User: A serine offers its hydroxyl from a strand of this Pseudonocardiaceae protease, amid valines and alanines. How does my 91-residue minibinder meet that surface?

Target: MRNRLLGLALAAGGTLLLVGATPANAASEPATESNPSASALVLTSNPGEEVSPFARSVALTCQPAGGTHPEPVFACNELASVDGDINKLDVRTDQACTFIYAPVTVTATGVWDGRKVEYKETFPNDCVLTSYTGHVFRF

Starting binder: MLEKYNKMSKKEKEKVGKELLKEIVALHKKYGEELSEIEKKEFIKTFVKDFEAAEQLMIAFAEPKFDDDEKMEKYLKELREIFEKYRKMLQ

Predicted starting complex, target first:
Amino acid sequence: MRNRLLGLALAAGGTLLLVGATPANAASEPATESNPSASALVLTSNPGEEVSPFARSVALTCQPAGGTHPEPVFACNELASVDGDINKLDVRTDQACTFIYAPVTVTATGVWDGRKVEYKETFPNDCVLTSYTGHVFRF
Amino acid sequence: MLEKYNKMSKKEKEKVGKELLKEIVALHKKYGEELSEIEKKEFIKTFVKDFEAAEQLMIAFAEPKFDDDEKMEKYLKELREIFEKYRKMLQ
Repeated sequence: MRNRLLGLALAAGGTLLLVGATPANAASEPATESNPSASALVLTSNPGEEVSPFARSVALTCQPAGGTHPEPVFACNELASVDGDINKLDVRTDQACTFIYAPVTVTATGVWDGRKVEYKETFPNDCVLTSYTGHVFRF
Repeated sequence: MLEKYNKMSKKEKEKVGKELLKEIVALHKKYGEELSEIEKKEFIKTFVKDFEAAEQLMIAFAEPKFDDDEKMEKYLKELREIFEKYRKMLQ
């Protein structure tokens, strides 16, 4: 004559399942975003077959696009298409180029997405340079 | 953010940029490295236009110079402390 079955009403905690629908892993990311090193380059251009101390130069940053480059968004997008490998740039234009030899030497030095960039090339003229590299060296 | 910097003239920014560059040159020398004349020139030009891009640019200059990851981490920590000092000064 002493069995109190206290019927514990099972709390229907089912409404808190709406909170559990959010991916818990998204909340576990560190508060400080560990981005790779920014993409930043010094770009130079000068007439002739050799690098000159009097070269024109700009700074280009990407993600976000900026620096002293006159068209950083276009340049960054072109570089992104080849993952910063400037040797693979092939930004075709509809422009026909002459074969006049008026060489231009360009360099790029810095970092793309945490990776070292070291690039030098001599193009036979400005038209050919622009045909391959688009906006990147157009400053 | 950076309200004081944004109100500065080009010449005022150049002066502050040269002061900041002197500290960065001293930091490079502490680690046995140097900045080229083109790196110094591009830093000042970038600092005048975009404070945050100037920090990104200087970090990128460091990456190819250091063979030792521990040395690079220490350098970058000190570099960021210098930029944070100037960021606070120019708020």

Advisor: Every structure and binding outcome here is predicted from models of the complex, not measured. From helix 3, binder Glu42 hydrogen-bonds to that serine, target Ser57, and rests against target Val42 and Val58, while binder Lys45 bonds to the serine's backbone. On helix 4, binder Gln56, Leu57, Ala60, Phe61 and Pro64 cover a largely nonpolar patch.

User: What is your verdict on p.Asp50Asn + p.Gln56Asp: a help, a hindrance, or neither?

Advisor: A predicted hindrance. Binder Asp50 has no steady contact, but Gln56 lies against target Ala38 and Thr61. A shorter, charged aspartate may suit that spot poorly, though the variant cannot be placed reliably and neither edit is isolated.

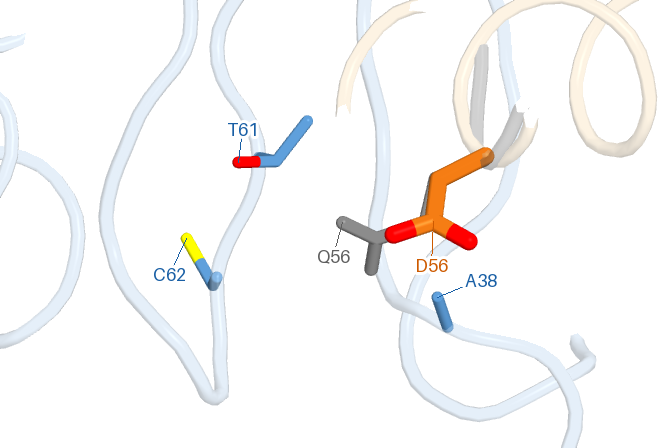
The p.Gln56Asp edit overlaid on the earlier pose near target Ala38 and Thr61, with the old side chain gray, the new one orange and target residues blue. These views use one predicted model apiece and draw its polar contacts as dashes; the text counts only contacts that most of the models share.

User: True or false: p.Lys41Arg + p.Glu42Lys + p.Ala53Val + p.Gln56Arg binds less tightly than the running best.

Advisor: True, far less tightly in the prediction, with no dependable pose. Binder Lys41 and Ala53 only graze the target, whereas Glu42 and Gln56 sit against it. Lysine cannot accept a hydrogen bond from target Ser57 as glutamate can, which is one possible cause.

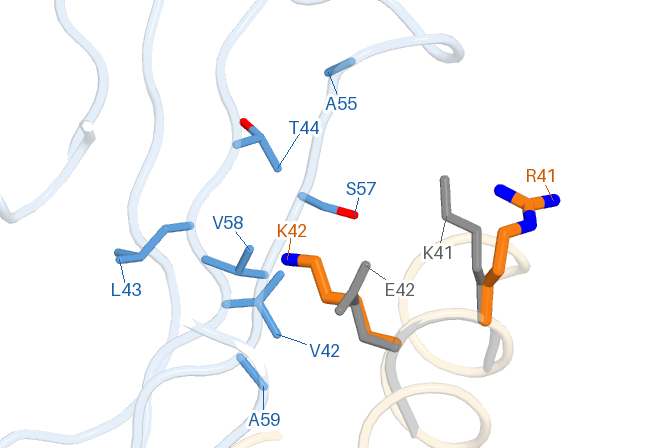
Edits p.Glu42Lys + p.Lys41Arg overlaid on the earlier pose near target Ala55, Ser57 and Val58.

User: Is binding impaired by p.Ile38Ser + p.Glu42Val + p.Glu63Ser + p.Pro64Glu?

Advisor: Yes, predicted binding is badly impaired, and the placement is uncertain. Valine cannot reproduce binder Glu42's hydrogen bond to target Ser57, and replacing binder Pro64 removes a ring that leans on target Lys116. Either could contribute.

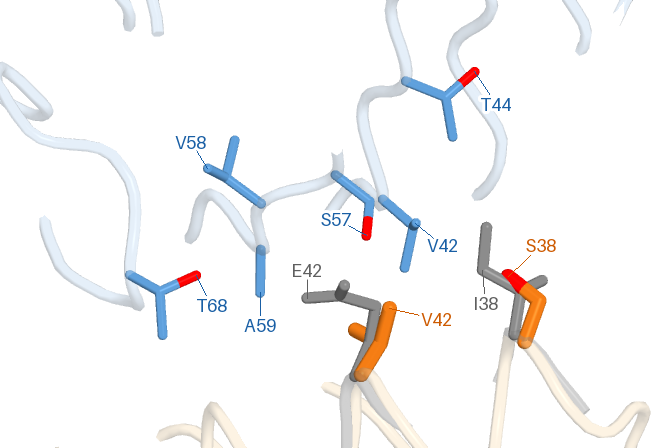
Edits p.Glu42Val + p.Ile38Ser overlaid on the earlier pose near target Thr44 and Ser57.

User: Is p.Phe61Ile expected to increase affinity?

Advisor: Yes, a large increase is expected, making this the running best. Binder Ile61 meets target Val42, as phenylalanine does. Elsewhere, binder Ile38 settles against target Thr44, and binder Glu42 leaves target Val42. The smaller, branched side chain probably lets the helices sit better on the strands.

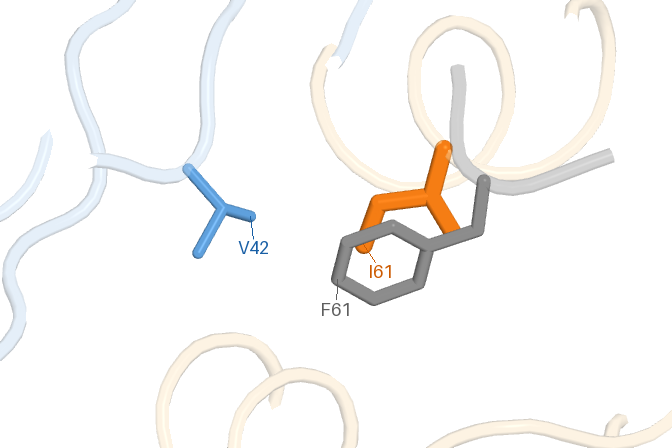
The p.Phe61Ile edit beside target Val42.

User: Would you call p.Thr46Ser + p.Ile59Gln a help, a hindrance, or neither?

Advisor: A major hindrance in the model, which finds no convincing arrangement. Binder Thr46 only brushes target Ala59, Gly67 and Thr68, and binder Ile59 has no steady partner, so the contacts explain little.

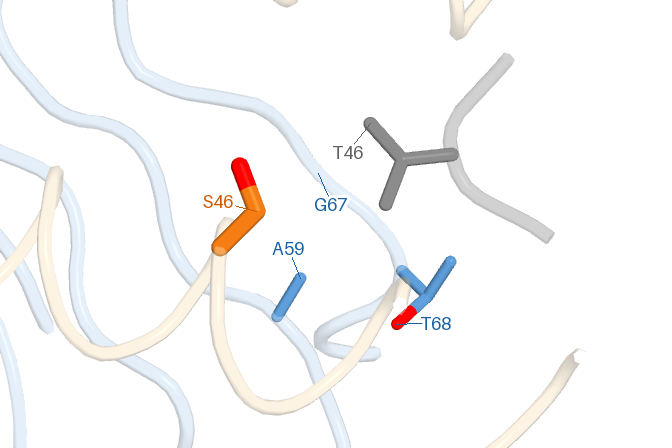
The p.Thr46Ser edit overlaid on the earlier pose near target Ala59, Gly67 and Thr68.

User: True or false: p.Ile38Pro + p.Gln56Arg + p.Ile59Thr + p.Glu63Met loosens binding.

Advisor: True; computed binding is much weaker, and the pose is unresolved. Proline may distort helix 3 where binder Ile38 meets target Thr44. In the running best, binder Gln56 also hydrogen-bonds to the backbone of target Ser39 and Cys62, but no single edit can be blamed.

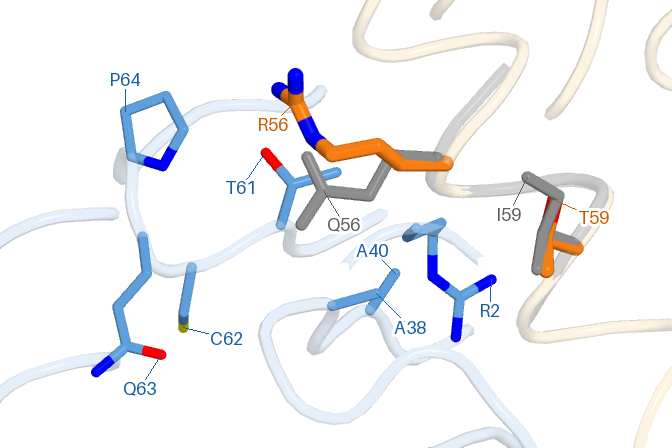
Edits p.Gln56Arg + p.Ile59Thr overlaid on the earlier pose near target Ala38, Thr61 and Cys62.

User: Does p.Arg80Phe impair binding?

Advisor: Yes, severely, according to the prediction. Binder Arg80, on helix 5, has no lasting contact with the target, yet phenylalanine there leaves no trustworthy pose. The interface does not explain this; an effect on the binder's own fold is possible.

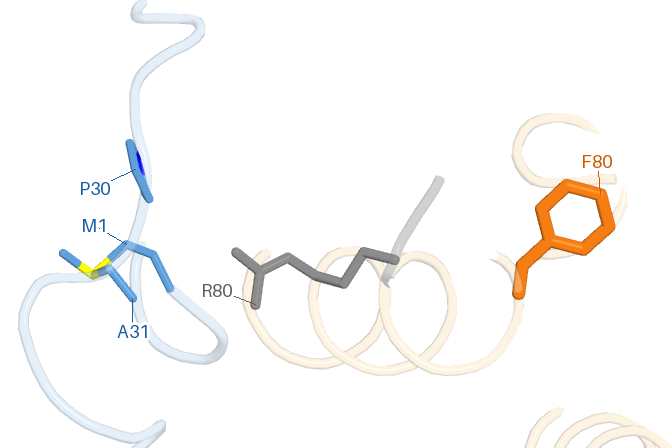
The p.Arg80Phe edit overlaid on the earlier pose, with target Met1, Pro30 and Ala31.

User: Should I expect higher affinity from p.Glu63Asn + p.Glu73Asn?

Advisor: No; a large decrease is expected, without a clear placement. Binder Glu63 skims target Ser34 and Val111, and binder Glu73 has no steady target contact. Asparagine favors helices less than glutamate does, which may matter more than those contacts.

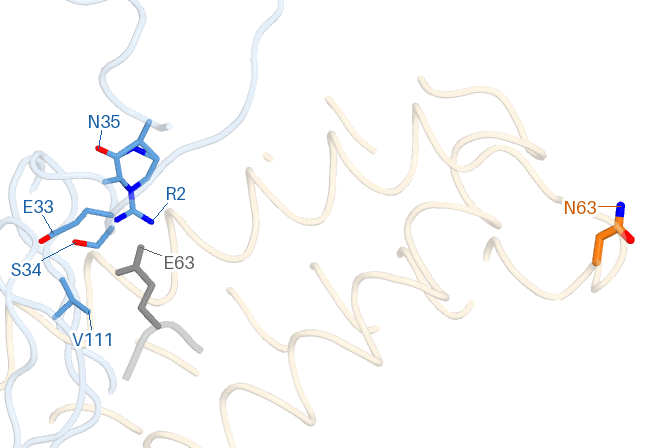
The p.Glu63Asn edit overlaid on the earlier pose near target Ser34 and Val111.

User: What is the verdict on p.Pro64Gln + p.Met72Asn?

Advisor: A large predicted hindrance, with the pose in doubt. Binder Pro64 nestles against target Gly110, Val111 and Lys116, where a longer, polar glutamine may fit poorly. Binder Met72 makes no steady contact, but replacing it could disturb the fold.

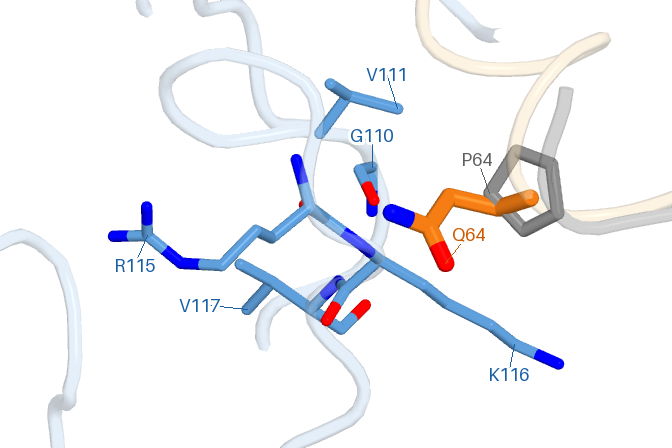
The p.Pro64Gln edit overlaid on the earlier pose near target Gly110, Val111 and Lys116.

User: True or false: p.Glu42His + p.Ile59Met + p.Met72Tyr + p.Glu73Ala binds less tightly than the running best.

Advisor: True, by a wide modelled margin. Of these binder residues, only Glu42 steadily engages the target, hydrogen-bonding to its Ser57, Thr68 and Ala59 backbone. Histidine probably cannot reproduce that network, though its own contacts are uncertain and the other edits may contribute.

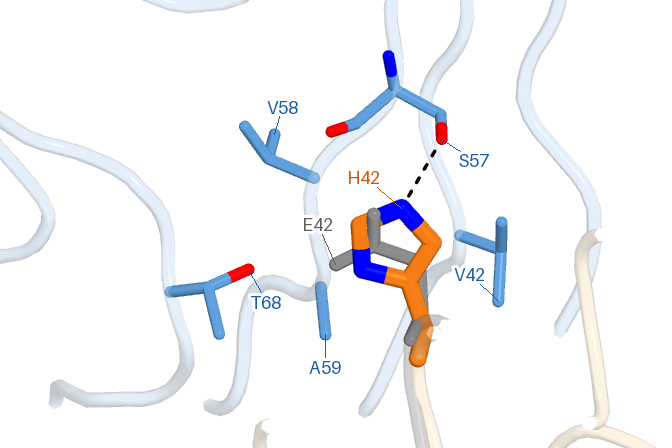
The p.Glu42His edit near target Ser57, Ala59 and Thr68.

User: Is binding impaired by p.Lys45Glu + p.Ala53Met?

Advisor: Not at all; predicted binding is enhanced, and both edits enter the running best. Binder Lys45 rests on target Thr68, which Glu45 only grazes. Binder Ala53 hardly reaches target Thr61, whereas Met53 lies against target Pro64 and Gly66. The pose shifts, and target Lys116 trades its contact with binder Pro64 for a backbone hydrogen bond with binder Phe66. The added nonpolar contact, the charge reversal or both could be responsible.

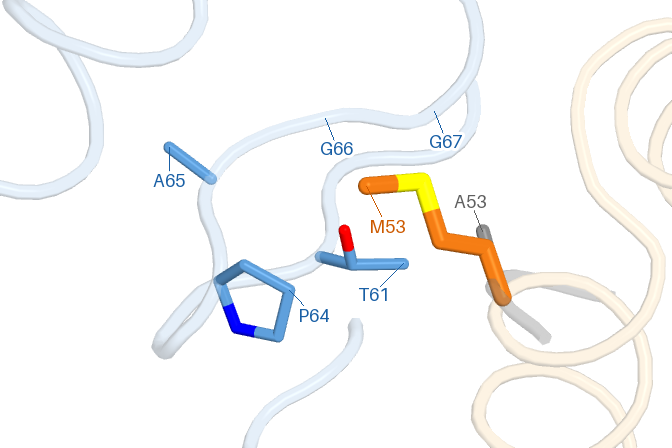
The p.Ala53Met edit near target Thr61, Pro64 and Gly66.

User: Is p.Met53Ala + p.Gln56Arg + p.Pro64Ala + p.Tyr75Asn expected to increase affinity?

Advisor: Yes, an increase is expected, and this becomes the running best. Binder position 53, alanine again, releases target Pro64. Binder Arg56 takes up that contact, giving up glutamine's packing and hydrogen bonds. Binder Ala64 keeps target Gly110 but loses Val111, and binder position 75 stays off the interface. Arginine's long stem may stand in for methionine. It also appears in two much poorer variants, so the accompanying edits evidently matter.

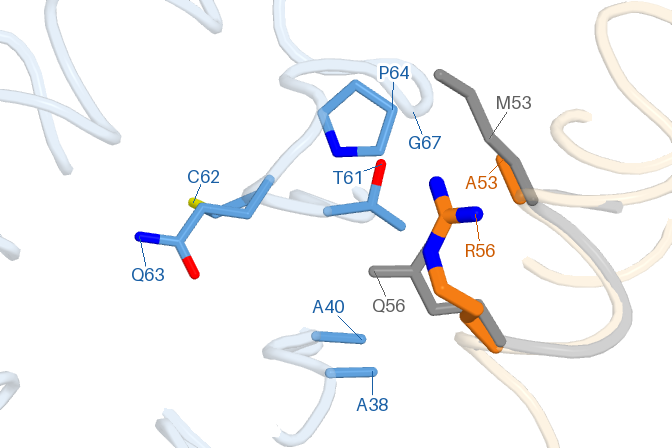
Edits p.Gln56Arg + p.Met53Ala near target Ala38, Thr61 and Pro64.

User: Is p.Asp67Asn a help, a hindrance, or neither?

Advisor: Neither, really; predicted binding is about the same, so the running best stands. Both side chains merely brush target Lys116 from a binder loop, suggesting that this charge contributes little.

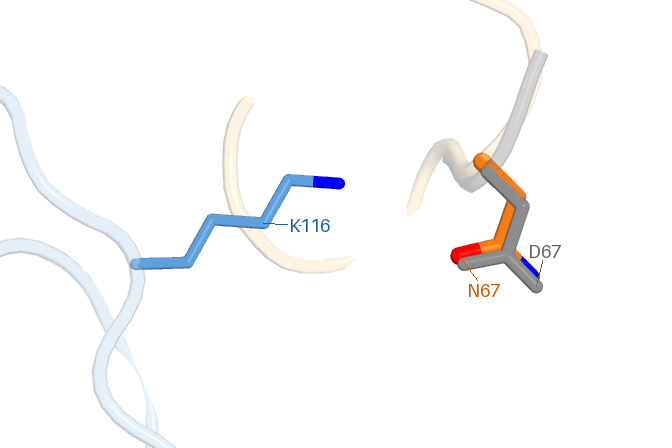
The p.Asp67Asn edit beside target Lys116.

User: True or false: p.Glu42Tyr + p.Glu45Leu weakens binding.

Advisor: True, greatly, in the prediction, and no reliable pose emerges. Binder Glu45 scarcely touches target Thr68, so the likelier cause is a bulky tyrosine replacing binder Glu42's carboxylate among target Ser57, Ala59 and Thr68.

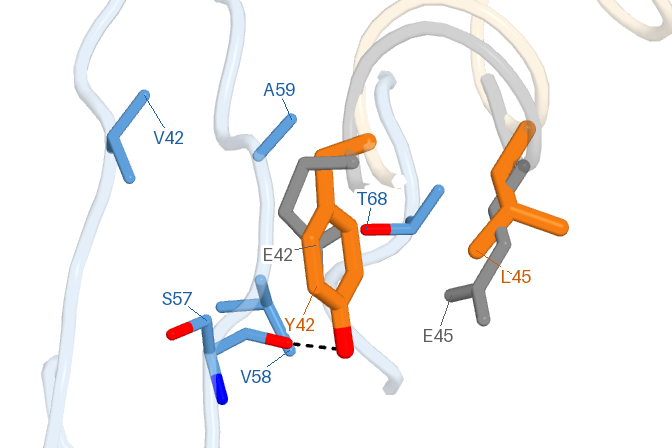
Edits p.Glu42Tyr + p.Glu45Leu near target Ser57, Ala59 and Thr68.

User: Is binding impaired by p.Lys49Ser + p.Ala53Gln + p.Asp69Ala + p.Met72Ile?

Advisor: Yes, modelled binding is heavily impaired. Binder Asp69's salt bridge to target Arg2 disappears, as do light contacts from binder positions 49 and 53. The binder shifts, pulling its Arg56 off target Pro64, and its Ala60 and Glu63 off target Val111. The lost charge pair may contribute, but it is not tested alone.

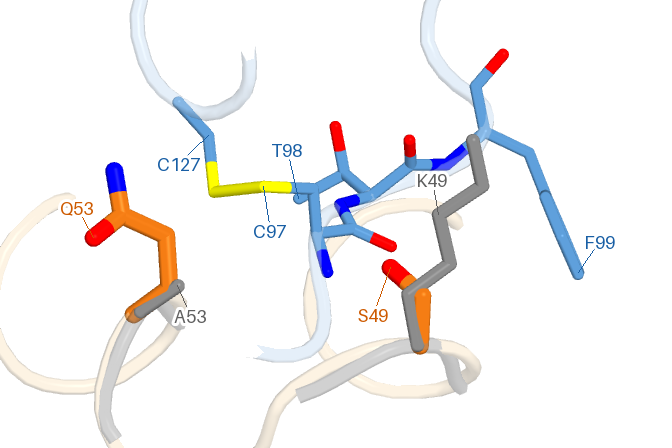
Edits p.Lys49Ser + p.Ala53Gln, with the old binder overlaid on the new pose, and target Cys97, Thr98, Phe99 and Cys127.

User: Is greater affinity expected from p.Glu42Asp + p.Glu45Ser + p.Glu63Asp + p.Asp67Phe?

Advisor: No; a large decrease is expected. Binder Asp42 still meets target Ser57 and Val58 but loses the hydrogen bonds to target Thr68 and the Ala59 backbone. Binder Ser45 and Asp63 retain their predecessors' contacts, while Phe67 loses a faint touch on target Lys116. Aspartate at position 42 seems too short to span the site, although the other edits may share the blame.

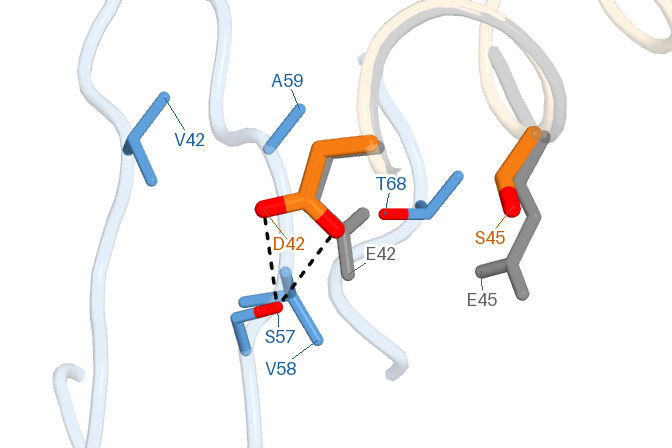
Edits p.Glu42Asp + p.Glu45Ser near target Ser57, Ala59 and Thr68.

User: Which design ranks best overall?

Advisor: The one carrying p.Lys45Glu + p.Gln56Arg + p.Phe61Ile + p.Pro64Ala + p.Tyr75Asn, which is predicted to bind far better than the start, with a confidently modelled interface.

Its sequence: MLEKYNKMSKKEKEKVGKELLKEIVALHKKYGEELSEIEKKEFIETFVKDFEAAERLMIAIAEAKFDDDEKMEKNLKELREIFEKYRKMLQ

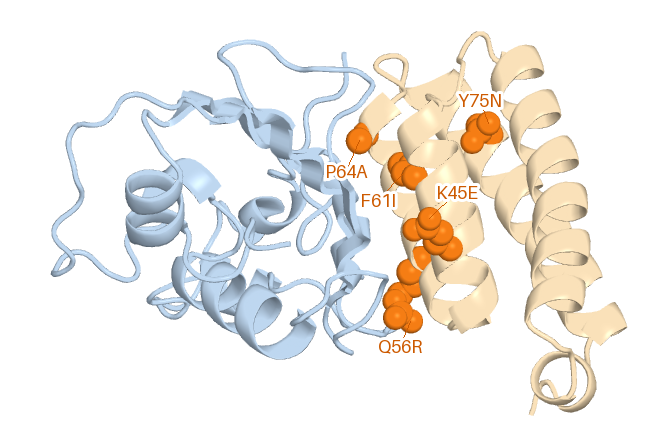
The whole final complex, with the target pale blue, the binder pale orange and side chains that differ from the start as orange spheres.

User: What does this target want from a binder?

Advisor: On helix 3, the predictions favor glutamate at binder position 42, long enough to link target Ser57, Thr68 and the Ala59 backbone. Beside it, binder Lys41 also bonds to target Ser57, and binder Ile38 covers target Thr44.

On helix 4, they favor compact nonpolar side chains: binder Leu57 on target Ala59, Ala60 on target Ala40 and Val111, Ala64 or proline on target Gly110, and Ile61 on target Val42, the only gain traced to one edit. A long side chain reaching target Pro64, binder Met53 or Arg56, accompanies the other gains. Binder Glu63 and Phe66 add backbone hydrogen bonds with target Lys116, and an acidic binder Asp69 pairs with target Arg2.

They argue against phenylalanine at binder position 61 and, on the evidence of combined edits, against replacing Glu42, even with aspartate. Positions off the interface also need care, since p.Arg80Phe alone sharply weakens predicted binding.